The starting design was a 117-residue nanobody set against CopZ, a copper chaperone from Sulfobacillus, with its CDR2 lying along one of the target's strands. All structures and outcomes here were computed, so they are plausible predictions that no experiment has checked.

Target sequence: MLTYDLKITGMHCVDCAHKVEAALQAVPGVTAAHVHYLKRRAQVTVENPTIVVDHLRQAVQAAGYDATPG

Starting nanobody: QVQLQESGGGLVQPGGSLRLSCAASGSIGFSHHMGWYRQAPGKQREPVAISTRDGIAAYAEPVKGRFTISRDNAQNKVYLQMNSLKPEDTAVYYCWLFDPGTKKSSWGQGTQVTVSS

Co-folded model of the target and the binder:
Amino acid sequence: MLTYDLKITGMHCVDCAHKVEAALQAVPGVTAAHVHYLKRRAQVTVENPTIVVDHLRQAVQAAGYDATPG
Amino acid sequence: QVQLQESGGGLVQPGGSLRLSCAASGSIGFSHHMGWYRQAPGKQREPVAISTRDGIAAYAEPVKGRFTISRDNAQNKVYLQMNSLKPEDTAVYYCWLFDPGTKKSSWGQGTQVTVSS
């Protein structure tokens, strides 16, 4: 299993971090997702990296935020 | 047709460092993931570190904090800086390239890393 470390932009409160976390947890193939509000980071654990990568950013964007390298 | 050539493997003492390099050549798109897998004797090949096409890094838990992946998109190279090496890191390390458009993986021939006193 691999863990991605994403930079999350657009979060202005802890409720925003919970929304991003829930959106990431809902992506098929994600086994765990944790959002660190103060660090502006999400850690997302997956079993198969080839299936999930483009869906992670799309899920964050659909929730109203963005994920970038960083 | 993509060809991957690894270098930088070798024998190192526990606590030592190595830097693996992989050069990709052939018909390479600019929108691909690159990374490193490893296979220890008697075990299945497992992912170690991946750099997405957008530059997002992912690491397997046993190497997190010790290994750093980086890439040079201009030269189509990916690197693995391996610090604080342990005997458990002993394996053949394979360069990996994935094209999300075709969903095809390409593999190098592998480079041996041995961590032993």
């Amino acid at each position: 299993m691999l863990t991605y470390d994403l930079k999350i932009t657009g979060m202005h409160c802890v409720d925003c971090a919970h929304k991003v976390e829930a959106a990431l947890q809902a992506v098929p193939g994600v086994t765990a997702a944790h959002v660190h509000y103060l660090k502006r980071r999400a850690q997302v654990t997956v079993e198969n990296p080839t299936i999930v990568v483009d869906h992670l950013r799309q899920a964050v964007q659909a929730a109203g935020y963005d994920a970038t390298p960083g | 047709q993509v060809q991957l050539q690894e270098s930088g493997g070798g024998l190192v003492q526990p606590g030592g460092s190595l830097r693996l390099s992989c050069a990709a050549s052939g018909s390479i798109g600019f929108s691909h993931h690159m990374g490193w897998y490893r296979q220890a004797p008697g075990k299945q090949r497992e992912p170690v570190a991946i750099s997405t096409r957008d530059g997002i890094a992912a690491y397997a838990e046993p190497v997190k904090g010790r290994f750093t992946i980086s890439r040079d998109n201009a030269q189509n190279k990916v690197y693995l800086q391996m610090n604080s090496l342990k005997p458990e890191d002993t394996a053949v390390y394979y360069c990996w390239l994935f094209d999300p458009g075709t969903k095809k993986s390409s593999w190098g021939q592998g480079t041996q890393v041995t961590v032993s006193s």

Residues are numbered sequentially along each chain, without an antibody scheme. The binder's Ala57 and Tyr59 made backbone hydrogen bonds with target Asp5 and Thr3, while its Pro47, Ile50 and Ala58 gathered around target Leu2. Binder Asp54 formed a salt bridge with target Arg57, and Trp96 and Phe98 of CDR3 leaned on target Thr50. Each round changed the best design so far, called the parent.

Round 1 changed Ser31 to Asn, Ile56 to Phe and Pro100 to Val. Ser31 had no steady contact, Ile56 rested on target Leu6, Thr68 and Pro69, and Pro100 grazed target Asp54. With these changes, the binder was predicted to bind better, and it became the parent. Phe56 kept those partners and added target Tyr4 and Ala67, while Asn31 and Val100 made no lasting contact. The larger ring probably filled this mostly nonpolar patch better, though it was not tested alone. The Asp54 residues of binder and target also ended up close together.

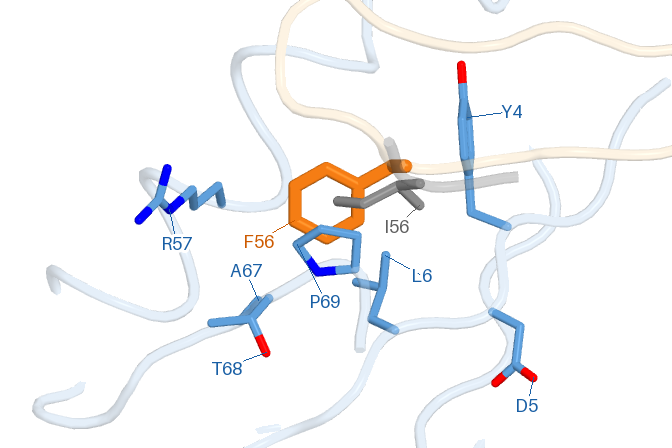
Ile56 to Phe near target Tyr4, Leu6, Ala67 and Pro69, with the old side chain gray, the new one orange and target residues blue. Only one of the repeated predictions is pictured each time, with dashes for its possible hydrogen bonds; the text goes by what most predictions agree on, which may be fewer bonds.

Round 2 changed binder Asp54, the acid near target Asp54, to Glu. This was expected to leave affinity intact, and the parent stayed. Binder His33 gained a hydrogen bond to the backbone of target Thr50, but Glu54 still sat near the same negative charge, so any repulsion presumably remained.

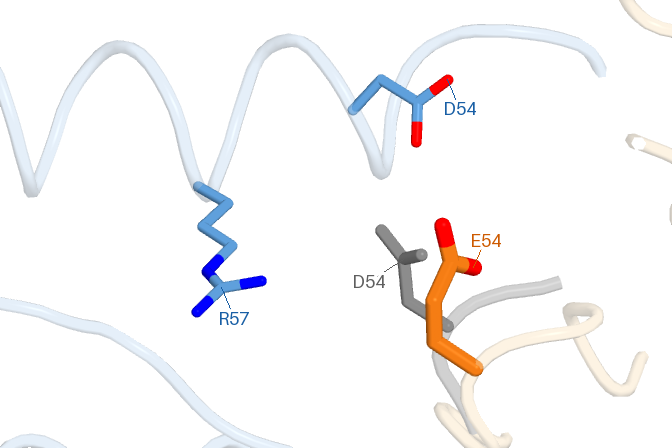
Binder Asp54 to Glu, beside target Asp54 and Arg57.

Round 3 changed Asp99 to Ala, Gly101 to Arg and Ser105 to Glu, all CDR3 positions without steady target contact. Placed in the parent, they shifted predicted binding favorably and were kept. None of the new residues engaged the target either, although binder Ile50 now reached target Tyr4. The contacts offer little explanation for the gain.

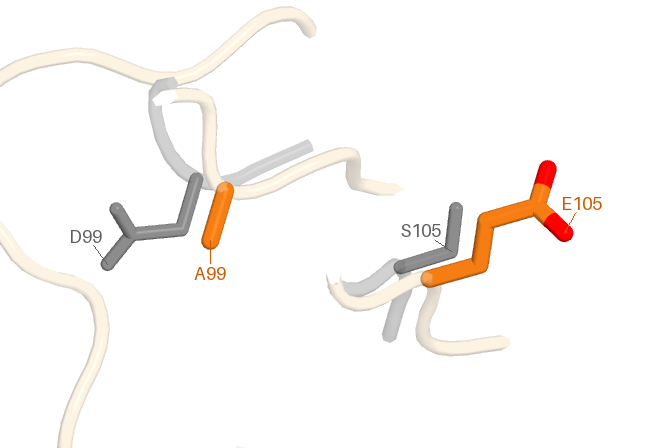
Ser105 to Glu and Asp99 to Ala, with no target residue near enough to draw.

Round 4 changed Phe56 to His. The phenyl ring had been nestled among target Tyr4, Leu6, Val53, Ala67, Thr68 and Pro69. The variant's computed affinity was far lower than the parent's, and it was dropped. His56 held only Leu6, Thr68 and Pro69, and binder Ile50 lost target Tyr4. Histidine is aromatic but smaller and more polar, which suggests that this site rewards a large, oily surface.

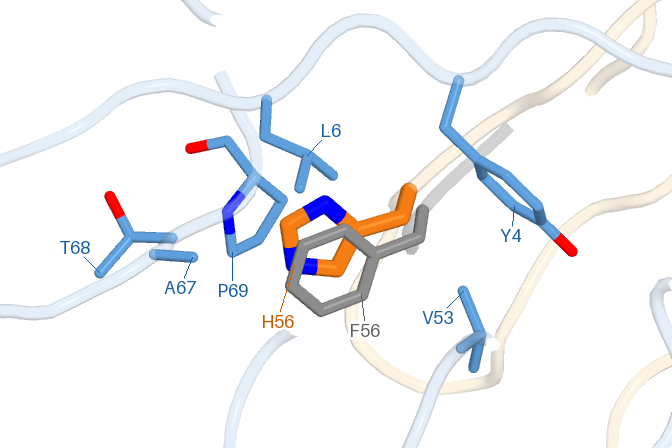
Phe56 to His among target Tyr4, Leu6, Val53, Ala67, Thr68 and Pro69.

Round 5 changed Ala58, which sat against target Leu2 and Tyr4, to Gly. With this change, the binder was predicted to bind about equally well, so the parent stood. Gly58 only skimmed the strand, and binder Ile50 and Phe56 lost some packing. New contacts, including a salt bridge from binder Arg53 to target Asp54, may have compensated.

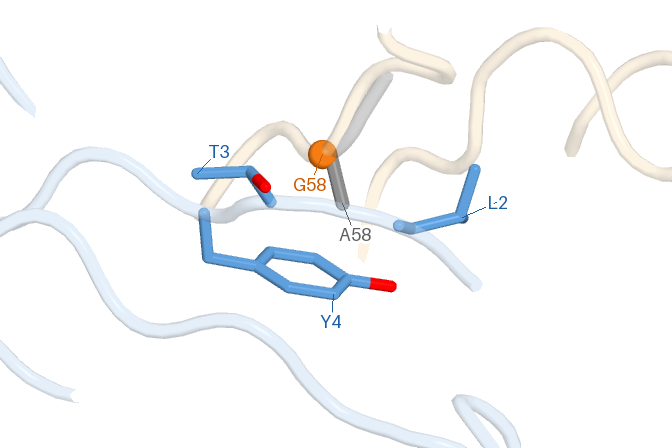
Ala58 to Gly, beside target Leu2, Thr3 and Tyr4.

Round 6 changed His32, a CDR1 residue with no regular target partner, to Asn. This was expected to raise affinity, and it was carried forward. Asn32 found no partner itself, but its neighbors did: Asn31 hydrogen-bonded to target Asp54, and His33 met target Val52. Binder Ala58 also picked up target Thr3. The benefit was probably indirect, through the way CDR1 settled.

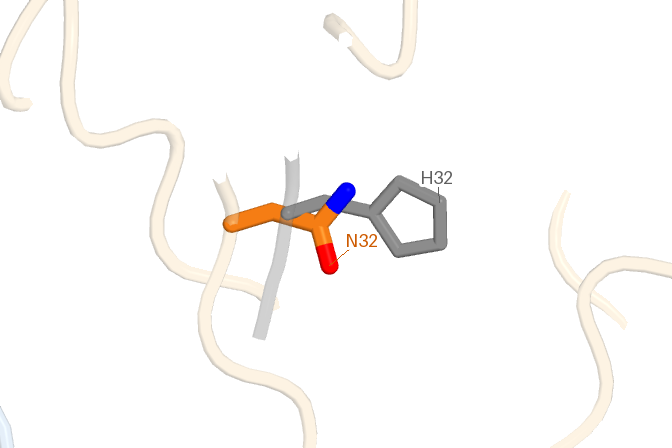
His32 to Asn, with no target residue in drawing range.

Round 7 changed His33 to Pro. Besides touching target Val52, the histidine had hydrogen-bonded to the backbone of target Pro49. In the parent, proline shifted modelled binding very unfavorably and was not kept. Pro33 made no steady contact. Proline cannot donate a hydrogen bond and restricts the backbone, and either could have been costly in this parent.

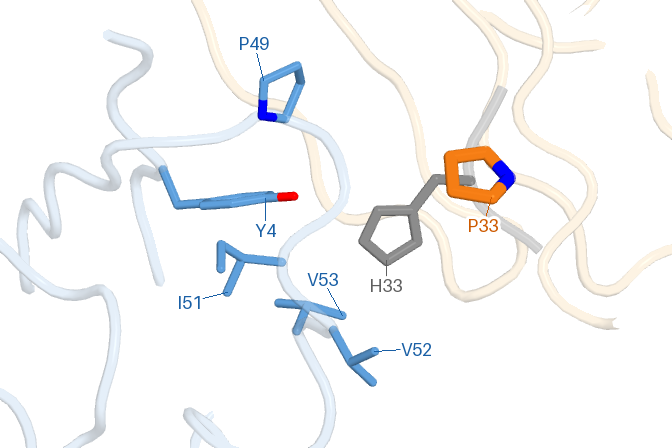
His33 to Pro, near target Pro49, Val52 and Val53.

Round 8 changed Lys104, which had no stable contact with the target, to Glu. Predicted affinity for this variant was lower, and the parent remained. Glu104 was equally detached, yet binder Asn31 lost target Asp54 and binder His33 lost target Val52. How the charge reversal would disturb CDR1 is unclear.

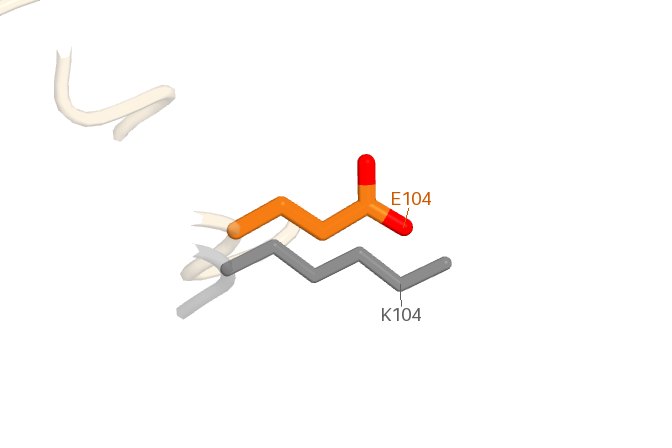
Lys104 to Glu, with no target residue close enough to show.

Round 9 changed His33 to Gly, Ile50 to Met and Trp96 to Met. All three had touched target Pro49, with His33 also on Val52 and Ile50 on Leu2 and Tyr4. So changed, the binder was predicted to bind worse and was set aside. Gly33 lost contact, Met50 kept only Pro49, and Met96 just brushed target Thr50. Binder Tyr37 and Pro47 also left Pro49, suggesting that the cradle around this target loop had loosened.

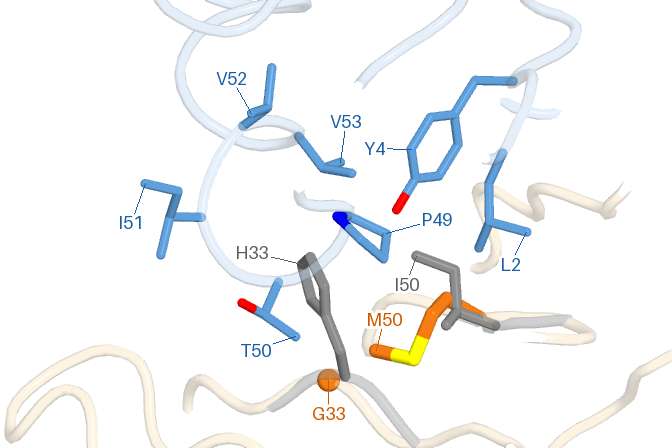
Ile50 to Met and His33 to Gly, near target Leu2, Tyr4, Pro49 and Val52.

Round 10 changed Thr52 to Gly, Gly55 to Asp, Val100 to Trp and Glu105 to Gly. Thr52 and Val100 had rested on target Val53 and Val52, while Gly55 and Glu105 grazed target Pro69 and Thr50. The set was expected to lower affinity sharply and was discarded. The variant could not be placed reliably on the target, so no contacts explain the loss.

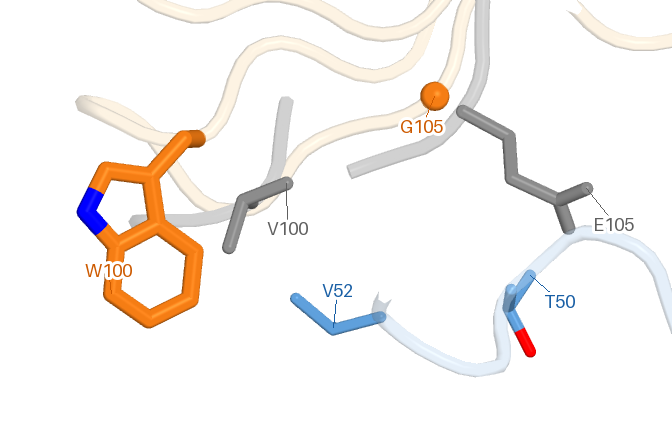
Val100 to Trp and Glu105 to Gly, laid onto the parent's pose beside target Thr50 and Val52.

Round 11 changed Asn31 to Asp, Phe56 to His, Ala57 to Thr and Val100 to Lys. Asn31 had bonded to target Asp54, Phe56 filled its patch, Ala57 skimmed target Thr3 to Asp5, and Val100 touched target Val52. Together they shifted computed binding very unfavorably and were rejected. Lys100 gained a salt bridge with target Asp54, but Asp31 lost its hydrogen bond and His56 again covered less of the patch. Given round 4, the histidine probably contributed.

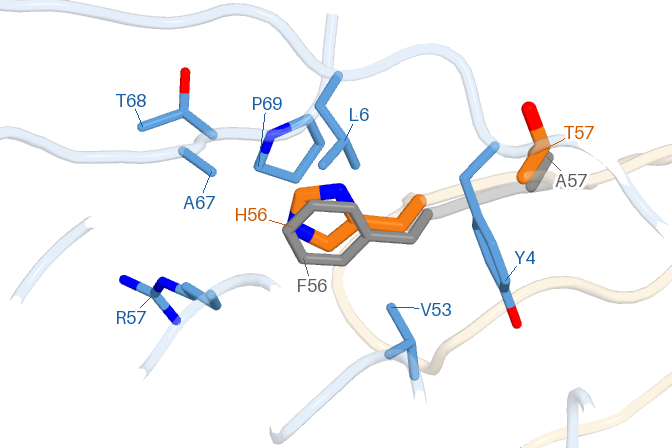
Phe56 to His and Ala57 to Thr, near target Tyr4, Leu6 and Pro69.

Round 12 changed Asn31 to Ile, Asp54 to Ser, Phe56 to Ile and Phe98 to Met. The first two had faced target Asp54, Phe56 the patch around target Leu6, and Phe98 target Thr50. The variant's predicted affinity fell far below the parent's, and it went no further. No dependable binding arrangement emerged, leaving the cause open.

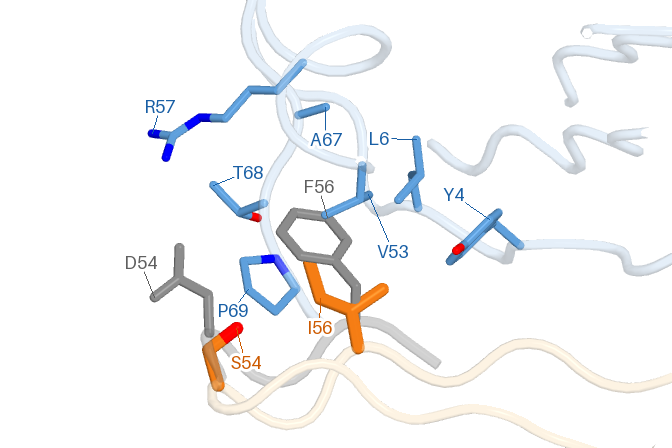
Phe56 to Ile and Asp54 to Ser, with target Tyr4, Leu6, Arg57 and Pro69.

Round 13 changed Phe30, which made no steady target contact, to Ser. With serine there, the binder was predicted to bind far worse, and the parent stayed. Ser30 also lay off the interface, but binder Asn31 and His33 lost their hydrogen bonds, and His33 moved to target Thr50. The phenylalanine may have braced CDR1 from within.

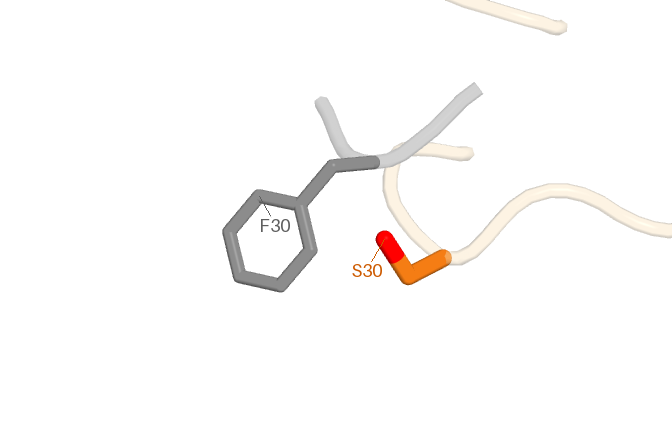
Phe30 to Ser, with no target residue near enough to appear.

Round 14 changed Ile50 to Trp, Ala57 to Phe and Tyr59 to Leu. Ile50 had touched target Leu2, Tyr4 and Pro49, Ala57 lay lightly along the strand, and Tyr59 bonded to the backbone of target Thr3. These changes were expected to lower affinity greatly and were dropped. Trp50 and Leu59 preserved the old contacts and Phe57 met target Asp5, yet both CDR1 hydrogen bonds vanished. Added bulk may have nudged the binder out of position.

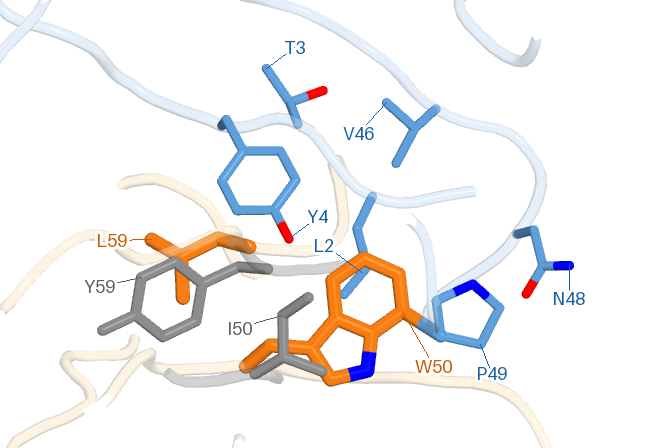
Ile50 to Trp and Tyr59 to Leu, near target Leu2, Thr3, Tyr4 and Pro49.

Round 15 changed Asp54 to Glu, Phe56 to His and Ala57 to Thr, at positions facing the target's Asp54, nonpolar patch and strand, respectively. Placed in the parent, they shifted predicted binding strongly for the worse and were not adopted. Glu54 remained near a like charge, His56 lost target Val53 and Ala67, and CDR1 lost its hydrogen bonds. Histidine again seemed a poor substitute.

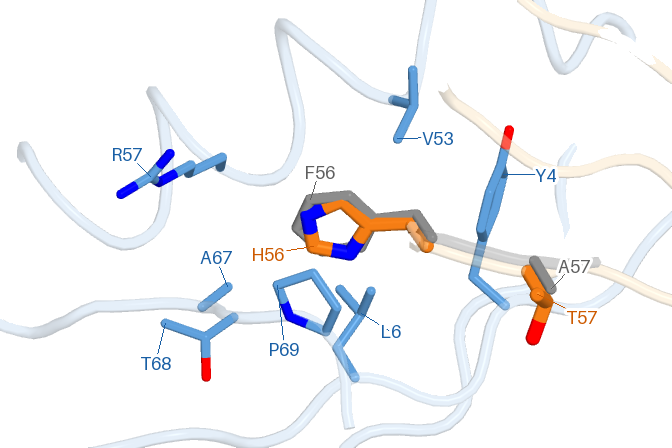
Phe56 to His and Ala57 to Thr, beside target Tyr4, Leu6, Val53 and Ala67.

Round 16 changed His33 to Pro, Phe98 to Tyr, Lys103 to Asp and Lys104 to Glu. His33 had held target Pro49 and Val52, Phe98 touched target Thr50, and neither lysine had a steady partner. This variant's computed affinity was higher, and it became the parent. Tyr98 spanned target Thr50 and Val52, Pro33 grazed Val52, and the new acids stayed clear. Pro33 and Glu104 had each hurt alone, so context evidently mattered. Tyr98 may have taken over the packing on Val52, but no variant isolated it.

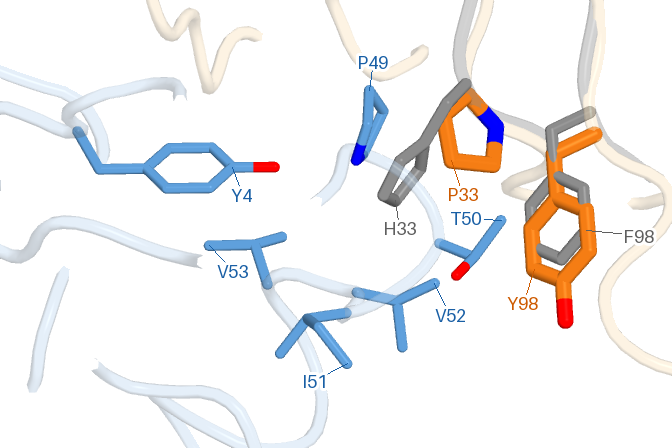
His33 to Pro and Phe98 to Tyr, near target Pro49, Thr50 and Val52.

Round 17 changed Pro33, in light contact with target Val52, to Glu. With this change, the binder was predicted to bind worse, so proline stayed. Glu33 made only glancing contact with target Tyr4, Pro49, Val52 and Val53. A charge probably finds little compensation among these largely nonpolar neighbors.

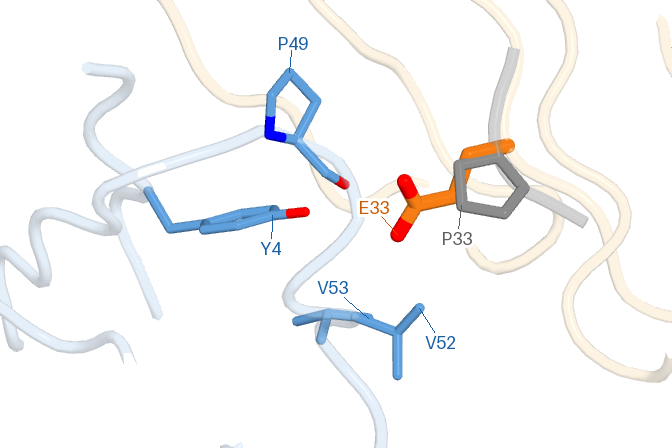
Pro33 to Glu among target Tyr4, Pro49, Val52 and Val53.

Round 18 changed Phe30 to Ser, Asn31 to Asp, Ala57 to Thr and Tyr98 to Phe. Phe30 had no steady partner, Asn31 bonded to target Asp54, Ala57 skimmed the strand, and Tyr98 covered target Thr50 and Val52. The combination was expected to lower affinity steeply and was discarded. Asp31 lost the bond, plausibly through charge repulsion, and Phe98 kept only Thr50. Ser30, harmful alone, likely shared the blame.

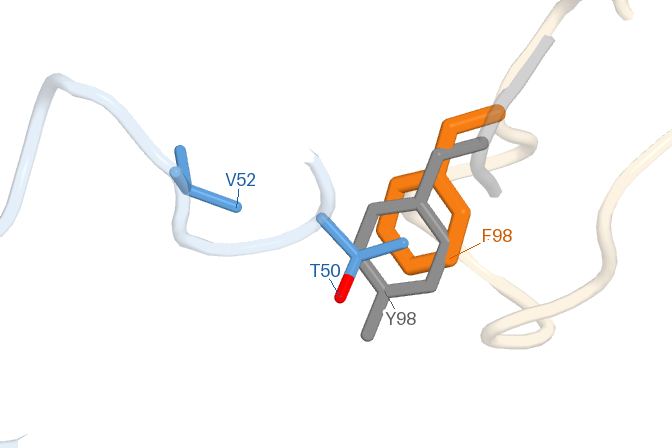
Tyr98 to Phe, beside target Thr50 and Val52.

The best design came from round 16, with a confidently modelled interface and far better predicted binding than the start. It carried Asn31, Asn32, Pro33, Phe56, Tyr98, Ala99, Val100, Arg101, Asp103, Glu104 and Glu105.

Final nanobody: QVQLQESGGGLVQPGGSLRLSCAASGSIGFNNPMGWYRQAPGKQREPVAISTRDGFAAYAEPVKGRFTISRDNAQNKVYLQMNSLKPEDTAVYYCWLYAVRTDEESWGQGTQVTVSS

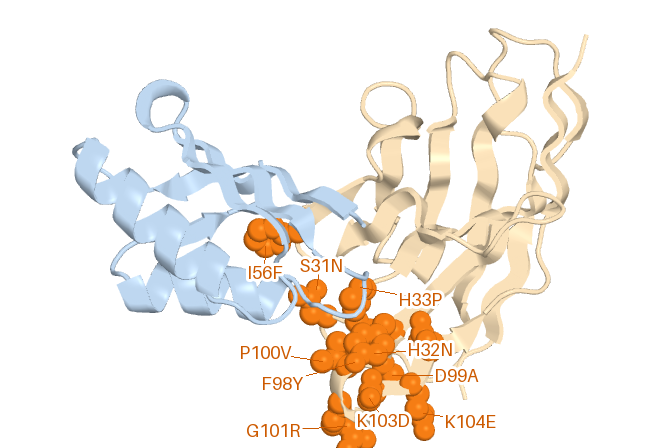
The final complex, with the target pale blue, the binder pale orange and side chains that differ from the start as orange spheres.

For this target, the predictions favor a large nonpolar ring at binder position 56, covering the patch around target Tyr4, Leu6 and Pro69. Alongside it, they favor a backbone hydrogen bond from position 59 to target Thr3, and modest hydrophobic residues at 47, 50 and 58 around target Leu2, though 58 tolerated glycine. Binder aromatics Tyr37, Trp96 and Tyr98 suit the target loop from Pro49 to Val52, and a neutral hydrogen-bond donor at 31 suits target Asp54, apparently supported by binder Phe30 and Asn32.

The predictions argue against histidine at 56, serine at 30 and glutamate at 33, and less certainly against an acid at 31 or extra bulk at 50 and 57. Pro33 and Glu104 were favored only together and in the company of Tyr98 and Asp103.